# Designing a nanobody against an Acinetobacter helix-turn-helix transcriptional regulator

Target sequence: MDKMNKESLANSLMSIVDALSCIVGKNIEVVIHDLTNPNHSIIKILNGHLSGRKEGDSVLNIPDHDLGSIGLLVDQNKNVSNPQVFKGYETKVAGRIFTSSTVIYKDENQQPIFAMCFNADQKILETAKNLLSQLLPRDESLAIEESEHTLQKKIAEIIHFALPQHNILNTKRSKAEKIEIVKVMQTQGLFLVRGGVEAAANALGVTRYTIYNYLEEIKTKPI

Starting nanobody, numbered sequentially along the chain: QVQLQESGGGLVQAGGSLRLSCAASGIIISKNAVAWYRQTPGKQRERIAIIFSRGITDYVDSVKGRFTISRDDAKNTMYLQMNSLIPEDTAVYYCNLKTIEDNEIQQFWGRGTQVTVSS

Folding the sequences together gives this model.
């Protein structure tokens, strides 16, 4: 019974990855781990050249401080979803930095049996984007550059004003501290400016979605 | 409230053995990833052995066959048995525990215990 369920799940995951093989870009590594055989856990991999991994390699050779990798090998709360999903975390493999997501499939006893891991090297796409932007028309680009210079100066002034008030020398800011900084940024009009949300996210070391969540929290709790 | 306390360090002659202990309070070792790290002056801290919730272990090549990580779940204590010690094993040894809370890694460190291996 458990053998049939494991085999059926393995076949389903293998079929999904096979279907992805023609669609997924060369900058995305996809891995299936059999976690019941951790010393030789990789049973399928697409674009393994990105990490230097291949079929038969071990999940135990994992990076230190990697959310998905630790999640594969520790017990979670009993009320955690099955499958469990870690989305949009950073992974460092073979000196490269990836945006990663991991899906962990568990048996009836909450024991991990398979994982599907996605590792995207978005630097390749960013480089291509920058190269293409250099080919844009000169006259329109000059007008855009003047306007963007003015916006970037204004953004920098607002961020400078917001950060020095808190004397932030420590990268371990609490949620409450970040929300207070976002309040100051909002008062200075940062979020009325194109690119203001992205600049705030970069300044605080969070995602754009986190900034939107903070703004919504401020809106619903007008103190 | 989570505390890790190392013990068992000291001075030992080359070829000798030591057993390090890490007692934990405020968290269950058996459900988490627990590891030994070591640090020599001027170098970065290095993970040398790890034991996961299901008893799966892994070691860095320099200690394979000489060191054994284990745990006693009833005592909530992790151990490192160090055999065939060499002067290069001289370091401060740290206990580390990693857990996942709200889809983030939380980790805790002991204060370290000195191991010195003389020629």
């Amino acid at each position: 019974m458990d053998k049939m369920n494991k085999e059926s799940l393995a076949n389903s995951l293998m079929s999904i990855v096979d279907a992805l093989s023609c669609i997924v870009g060369k900058n995305i590594e996809v891995v299936i781990h059999d976690l019941t055989n951790p010393n030789h856990s990789i049973i399928k991999i697409l674009n393994g050249h990105l990490s230097g991994r291949k079929e038969g390699d071990s999940v135990l050779n994992i990076p230190d401080h990697d959310l998905g990798s630790i999640g594969l090998l520790v017990d979670q709360n009993k009320n955690v979803s099955n499958p469990q999903v870690f989305k949009g975390y950073e992974t460092k493999v073979a000196g490269r930095i990836f945006t990663s997501s991991t899906v962990i499939y568990k048996d009836e006893n909450q024991q991990p049996i398979f994982a599907m891991c996605f590792n995207a090297d978005q630097k390749i796409l960013e480089t291509a984007k920058n190269l293409l932007s250099q080919l844009l028309p000169r006259d329109e680009s000059l007008a855009i550059e003047e306007s963007e210079h003015t916006l970037q100066k204004k953004i920098a002034e607002i961020i400078h004003f917001a950060l020095p008030q808190h004397n932030i020398l420590n990268t371990k800011r609490s949620k409450a501290e970040k929300i207070e900084i976002v309040k100051v940024m909002q008062t200075q009009g940062l979020f009325l400016v194109r690119g203001g949300v992205e600049a705030a996210a970069n300044a605080l070391g969070v995602t754009r979605y986190t900034i939107y969540n903070y703004l919504e929290e401020i809106k619903t709790k007008p103190i | 409230q989570v505390q890790l306390q190392e013990s068992g360090g000291g001075l030992v002659q080359a070829g000798g053995s030591l057993r390090l202990s890490c007692a934990a309070s405020g968290i269950i070792i058996s459900k988490n990833a627990v590891a030994w790290y070591r640090q020599t002056p001027g170098k970065q801290r290095e993970r040398i052995a790890i034991i996961f919730s299901r008893g799966i272990t892994d070691y860095v090549d320099s200690v394979k066959g000489r060191f054994t990580i284990s745990r006693d779940d009833a005592k909530n204590t992790m151990y490192l048995q160090m055999n065939s010690l060499i002067p290069e094993d001289t370091a401060v040894y740290y206990c580390n525990l990693k857990t996942i809370e709200d889809n983030e890694i939380q980790q805790f460190w002991g204060r370290g215990t000195q191991v010195t291996v003389s020629s």

All structures and outcomes here are computed predictions, not laboratory measurements.

## The edges of CDR3 and CDR1

Should the design with lysine in place of Glu104 be considered a gain-of-binding variant? No, predicted binding is about the same, so the starting design remains the baseline. Either side chain only grazes the target's Leu67, which may be why reversing the charge matters little in this pose.

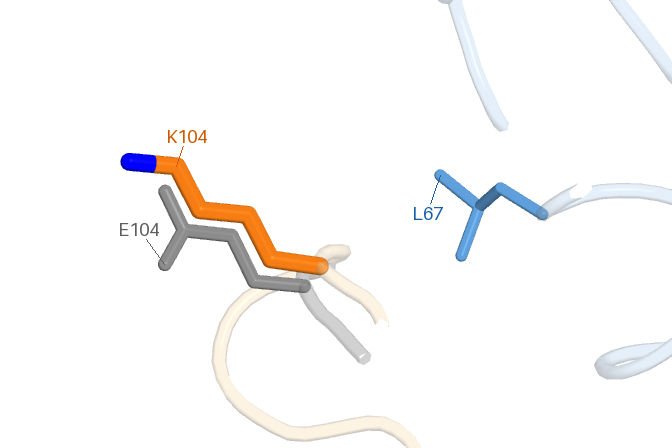
Lysine (orange) in place of Glu104 (gray), with the target's Leu67 (blue). Dashes in these pictures mark polar contacts in a single prediction; the description keeps to bonds found in a majority of the models.

Is it true that asparagine in place of Ser30 would impair recognition of the target? No, predicted recognition stays steady, and the baseline stands. Both small polar residues only brush the target's Asp75. Elsewhere, the binder's Lys98 gains packing against the target's Asp64, to no evident benefit.

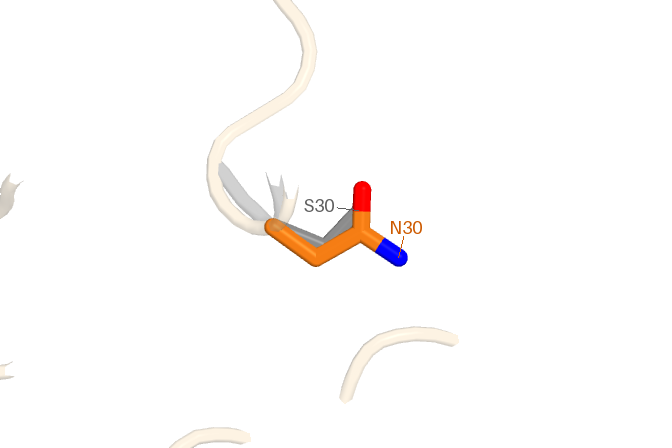
Asparagine in place of Ser30, with the old binder laid onto the new pose.

## CDR2 and the surface around the target's Leu60

Does valine in place of Phe52 hurt binding? No, modelled binding is essentially unchanged, and phenylalanine stays. Valine still meets the target's Leu60 and Leu73, suggesting that a smaller hydrophobic group can serve here. The binder's Ser53 loses a hydrogen bond to the target's Asp75, while its Arg47 gains one to the target's Leu60 backbone.

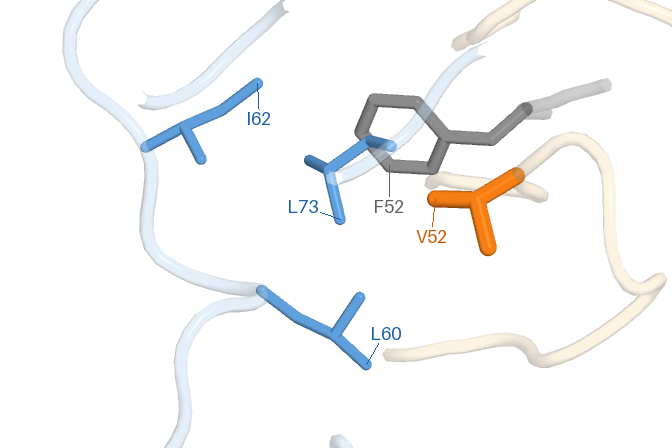
Valine in place of Phe52, with the target's Leu60, Ile62 and Leu73.

With tryptophan in place of Asp58, would the complex be more or less stable? It is predicted to be about equally stable, so the change is dropped. Aspartate hardly reaches the target's Leu60, whereas tryptophan rests against it and hydrogen-bonds to neighboring Asn61. The binder's Lys98 loses its salt bridge to the target's Asp64, perhaps offsetting those gains.

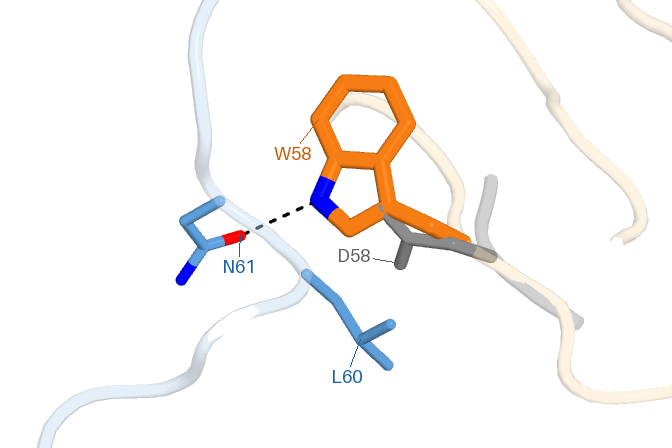
Tryptophan in place of Asp58, with the target's Leu60 and Asn61.

In which direction does tyrosine in place of Phe52 push binding? Predicted binding stays put, as does the baseline. Both rings lie against the target's Leu60 and Leu73, and the added hydroxyl finds no hydrogen-bond partner on the target.

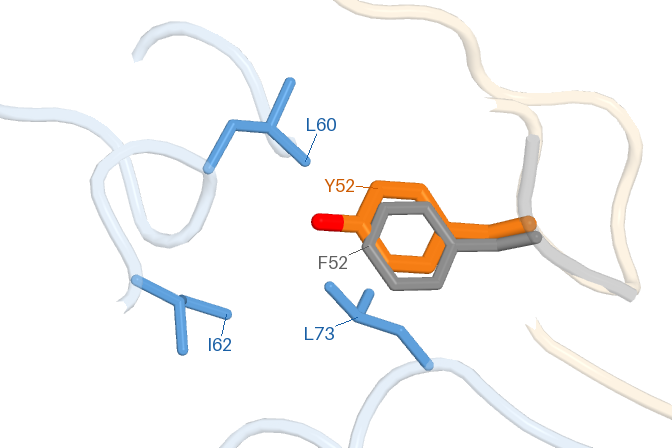
Tyrosine in place of Phe52, with the target's Leu60, Ile62 and Leu73.

Consider lysine in place of Asp58. Does it raise, lower or preserve binding? It raises predicted binding, and this design becomes the baseline. Where aspartate only skims the target's Leu60, lysine lies along it and forms a salt bridge with the target's Asp64.

That aspartate also gains packing from the binder's Phe52, while losing its hydrogen bond and salt bridge to the binder's Tyr37 and Lys98, respectively. Since tryptophan also covers Leu60 without benefit, the likely advantage is a positive charge on a long, flexible arm.

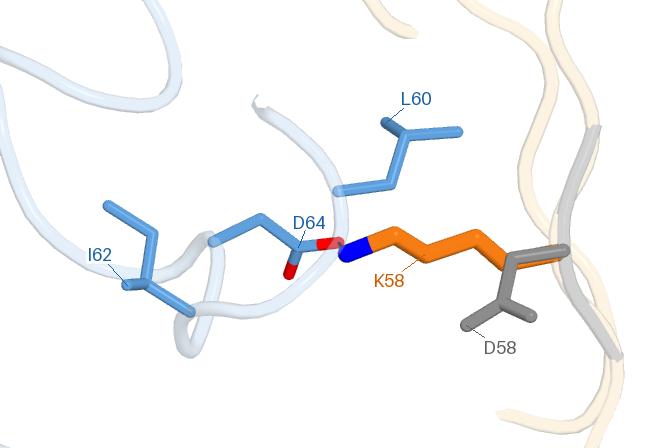
Lysine in place of Asp58, with the target's Leu60, Ile62 and Asp64 and the old binder laid onto the new pose.

Should tyrosine in place of Arg54, with isoleucine in place of Lys58, count as a gain of binding? No, predicted binding falls sharply, and neither change is kept. In the baseline, Arg54 hydrogen-bonds to the target's backbone at Leu35 and Pro112, and Lys58 pairs with the target's Asp64. Removing both positive side chains plausibly costs these links, but the design has no reliable pose, and the two effects cannot be separated.

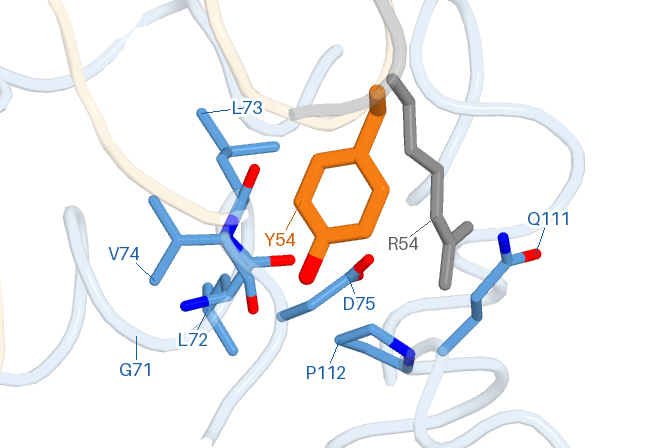
Tyrosine in place of Arg54, laid onto the earlier pose, with target residues including Asp75, Gln111 and Pro112.

## The three loops and the target's hydrophobic patches

Is it true that leucine in place of both Ile56 and Ile105 would impair recognition? No, recognition is predicted to improve, and both changes enter the baseline. Position 56 keeps its contacts with the target's Pro38 and Leu60. Position 105 keeps the target's Asp66 and Leu67 and now reaches Ile70, which the binder's Ala33 and Lys98 also meet. Leucine branches farther from the backbone than isoleucine and may fit this helical surface better, though neither change is tested alone.

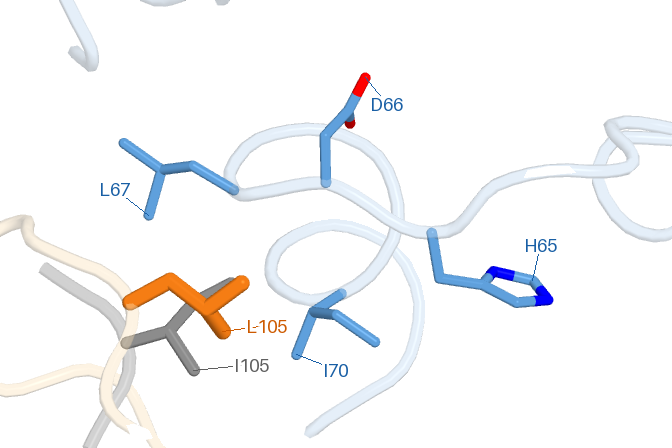
Leucine in place of Ile105, with the target's His65, Asp66, Leu67 and Ile70.

Does it hurt binding to combine leucine in place of Ile29, asparagine in place of Lys31 and tyrosine in place of Phe52? No, it helps predicted binding, and all three are carried forward.

Position 29 has no lasting target contact either way. Lys31 leans on the target's Asn77, whereas Asn31 only grazes that loop. The ring at 52 keeps the target's Leu73 but leaves Leu60 and His65. Meanwhile, the binder's Ile50 settles against the target's Asp64, and its Ser53 and Arg54 against the target's Asp75, though Ser53 loses a hydrogen bond to the Leu73 backbone. CDR2 may be better seated, but no single change can take the credit.

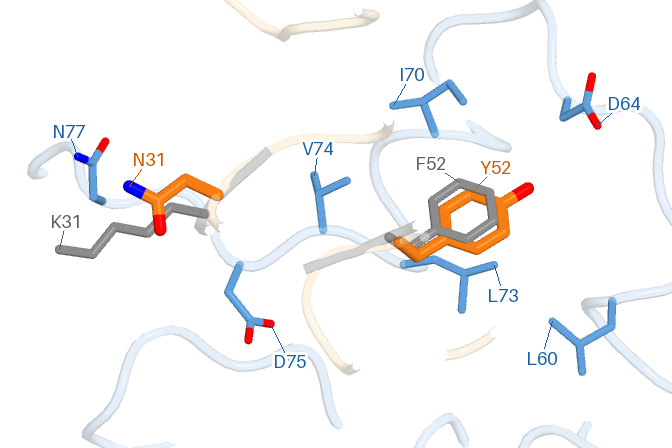
Tyrosine in place of Phe52 and asparagine in place of Lys31, with target residues including Leu60, Leu73, Asp75 and Asn77.

If the binder had isoleucine in place of Leu56 and valine in place of Glu101, would the complex be more or less stable? Computed stability is about equal, and the baseline is retained. Isoleucine holds the target's Leu60 but lets go of Pro38. Glu101 makes no lasting contact, and valine only brushes the target's Lys175. Position 56 seems to accept either hydrophobic isomer.

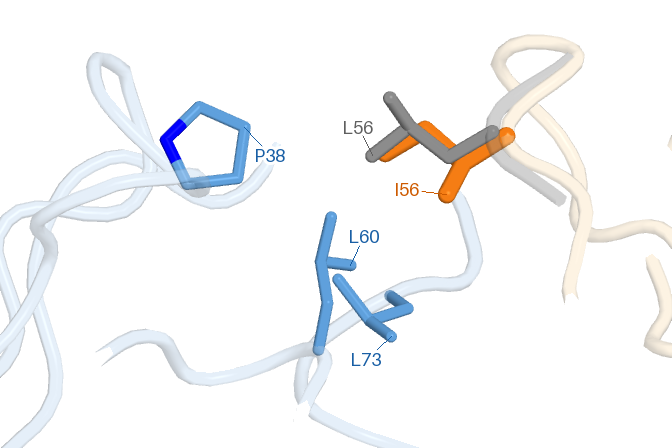
Isoleucine in place of Leu56, with the target's Pro38, Leu60 and Leu73.

## Polar and nonpolar positions in CDR2 and CDR3

In which direction do asparagine in place of Leu56, arginine in place of Asp102 and tyrosine in place of Glu104 push binding? Steeply downward in the prediction, so the baseline stays.

In that baseline, Leu56 covers the target's Pro38 and Leu60, and Asp102 meets the target's Lys175. Glu104, peripheral at the start, now lies against the target's Lys175, forms a salt bridge with Lys178 and hydrogen-bonds to Tyr214. Losing a hydrophobic contact and two acids near lysines could explain the drop, but this design cannot be placed on the target with confidence.

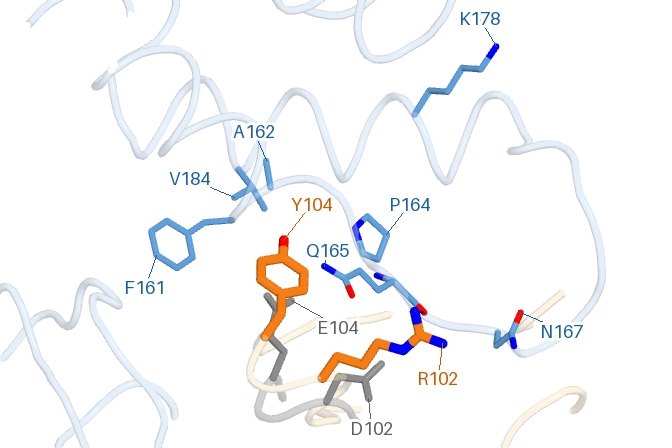
Tyrosine in place of Glu104 and arginine in place of Asp102, with target residues including Phe161, Gln165 and Lys178.

Consider lysine in place of Tyr52. Does it raise, lower or preserve binding? It greatly lowers predicted binding, and tyrosine stays. The ring rests on the target's Leu73, while lysine yields no dependable pose. Phenylalanine, valine and tyrosine are all tolerated in earlier designs, so the probable problem is burying a charge against a hydrophobic surface.

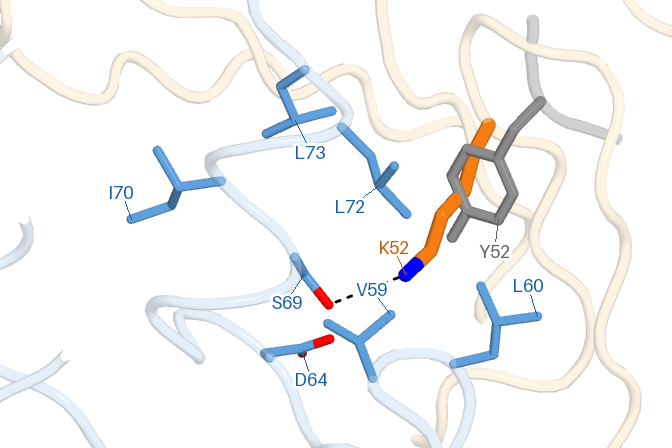
Lysine in place of Tyr52, with target residues including Leu60, Asp64, Ile70 and Leu73.

Should a design with glutamate in place of Ser53, tyrosine in place of Lys58 and methionine in place of Ile100 be considered a gain of binding? No, it shows a large predicted loss and is set aside.

The pose shifts. Ser53 fits against the target's Val74 and Asp75, but glutamate makes no lasting contact, possibly repelled by that aspartate. Tyr58 meets the target's Leu60 and Asn61 but lacks lysine's backbone hydrogen bonds and its salt bridge to Asp64. Ile100 spans the target's Leu67, Ile70, Gln76 and Phe86, whereas methionine reaches only Leu73. Any of these losses could contribute.

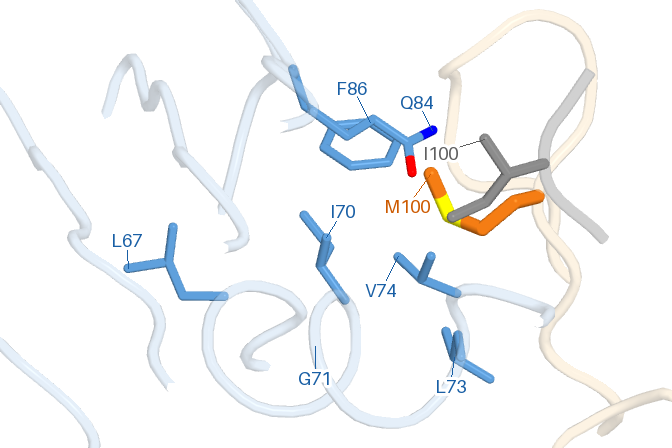
Methionine in place of Ile100, with target residues including Leu67, Ile70, Leu73 and Phe86.

## CDR2, CDR1 and the base of CDR3

Is it true that glutamate in place of both Arg54 and Leu56, with leucine in place of Phe108, would impair recognition? Yes, predicted recognition is severely impaired, and the baseline holds. No trustworthy pose emerges, so only the old contacts offer clues. Arg54 forms a salt bridge with the target's Asp75, which glutamate would be expected to repel. Leu56 covers the target's Pro38 and Leu60, an unlikely home for a charge. Phe108 has no lasting target contact.

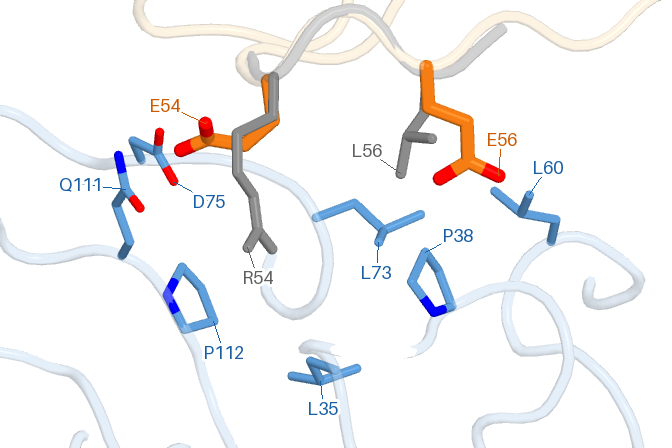
Glutamate in place of Arg54 and Leu56, laid onto the earlier pose, with target residues including Pro38, Leu60 and Asp75.

Do serine in place of Asn31, histidine in place of Gln107 and tyrosine in place of Phe108 hurt binding? No, modelled binding is essentially unchanged, and none is kept. Before and after, position 31 skims the target's Val74 and Asp75, position 107 grazes its Lys172, and position 108 makes no lasting contact. The binder's Arg54 and Asp102 lose packing against the target's Asp75 and Lys175, respectively, at no apparent cost.

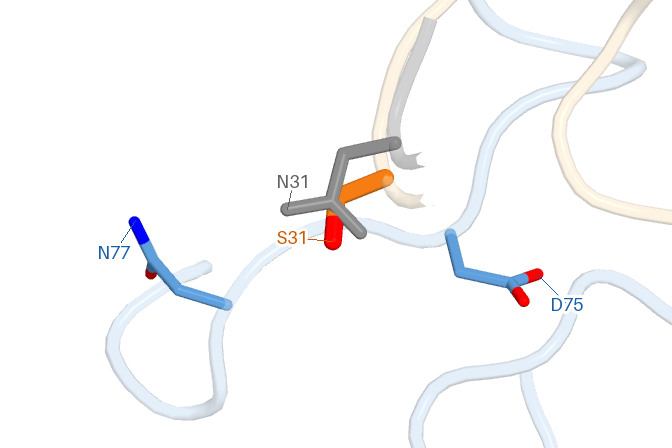
Serine in place of Asn31, with the target's Asp75 and Asn77.

## The whole interface

The best design carries leucine in place of Ile29, Ile56 and Ile105, asparagine in place of Lys31, tyrosine in place of Phe52 and lysine in place of Asp58. It is predicted to bind far better than the start, with a confidently modelled interface.

Final sequence: QVQLQESGGGLVQAGGSLRLSCAASGIILSNNAVAWYRQTPGKQRERIAIIYSRGLTKYVDSVKGRFTISRDDAKNTMYLQMNSLIPEDTAVYYCNLKTIEDNELQQFWGRGTQVTVSS

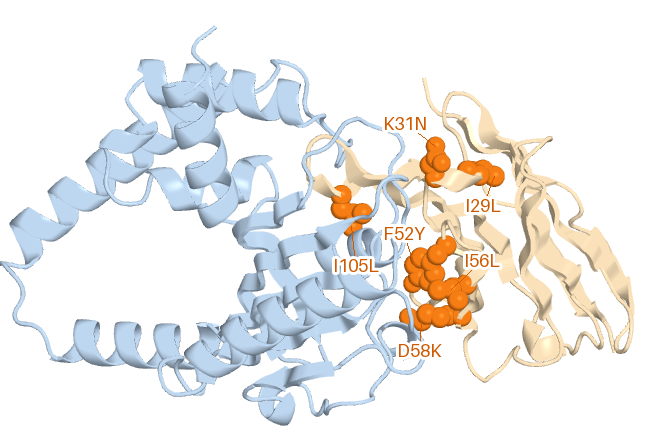
The final complex, with the target pale blue, the binder pale orange and side chains that differ from the start as orange spheres.

The predictions favor hydrophobic contacts flanked by complementary charges. In CDR2, that means an aromatic or nonpolar residue at 52 against the target's Leu73, and leucine or isoleucine at 56 against its Leu60. In CDR3, Ile100 and Leu105 cover the target's Leu67 and Ile70, while Ile100 and Asn103 meet its Phe86.

Around these patches, the predictions favor the binder's Lys58 and Arg47 facing the target's Asp64, and its Arg54 and small Ser53 facing the target's Asp75. The binder's acidic Asp102 and Glu104 suit the target's Lys175 and Lys178. Lysine at 58 is the only gain isolated by a single change, while the other polar preferences rest on contacts or combined changes.

The predictions argue against lysine at 52 and, less directly, against polar residues at 56, acids at 53 or 54, and removing the charges at 54, 58, 102 or 104 from the final interface. Peripheral positions 30, 101 and 107 appear freer to vary.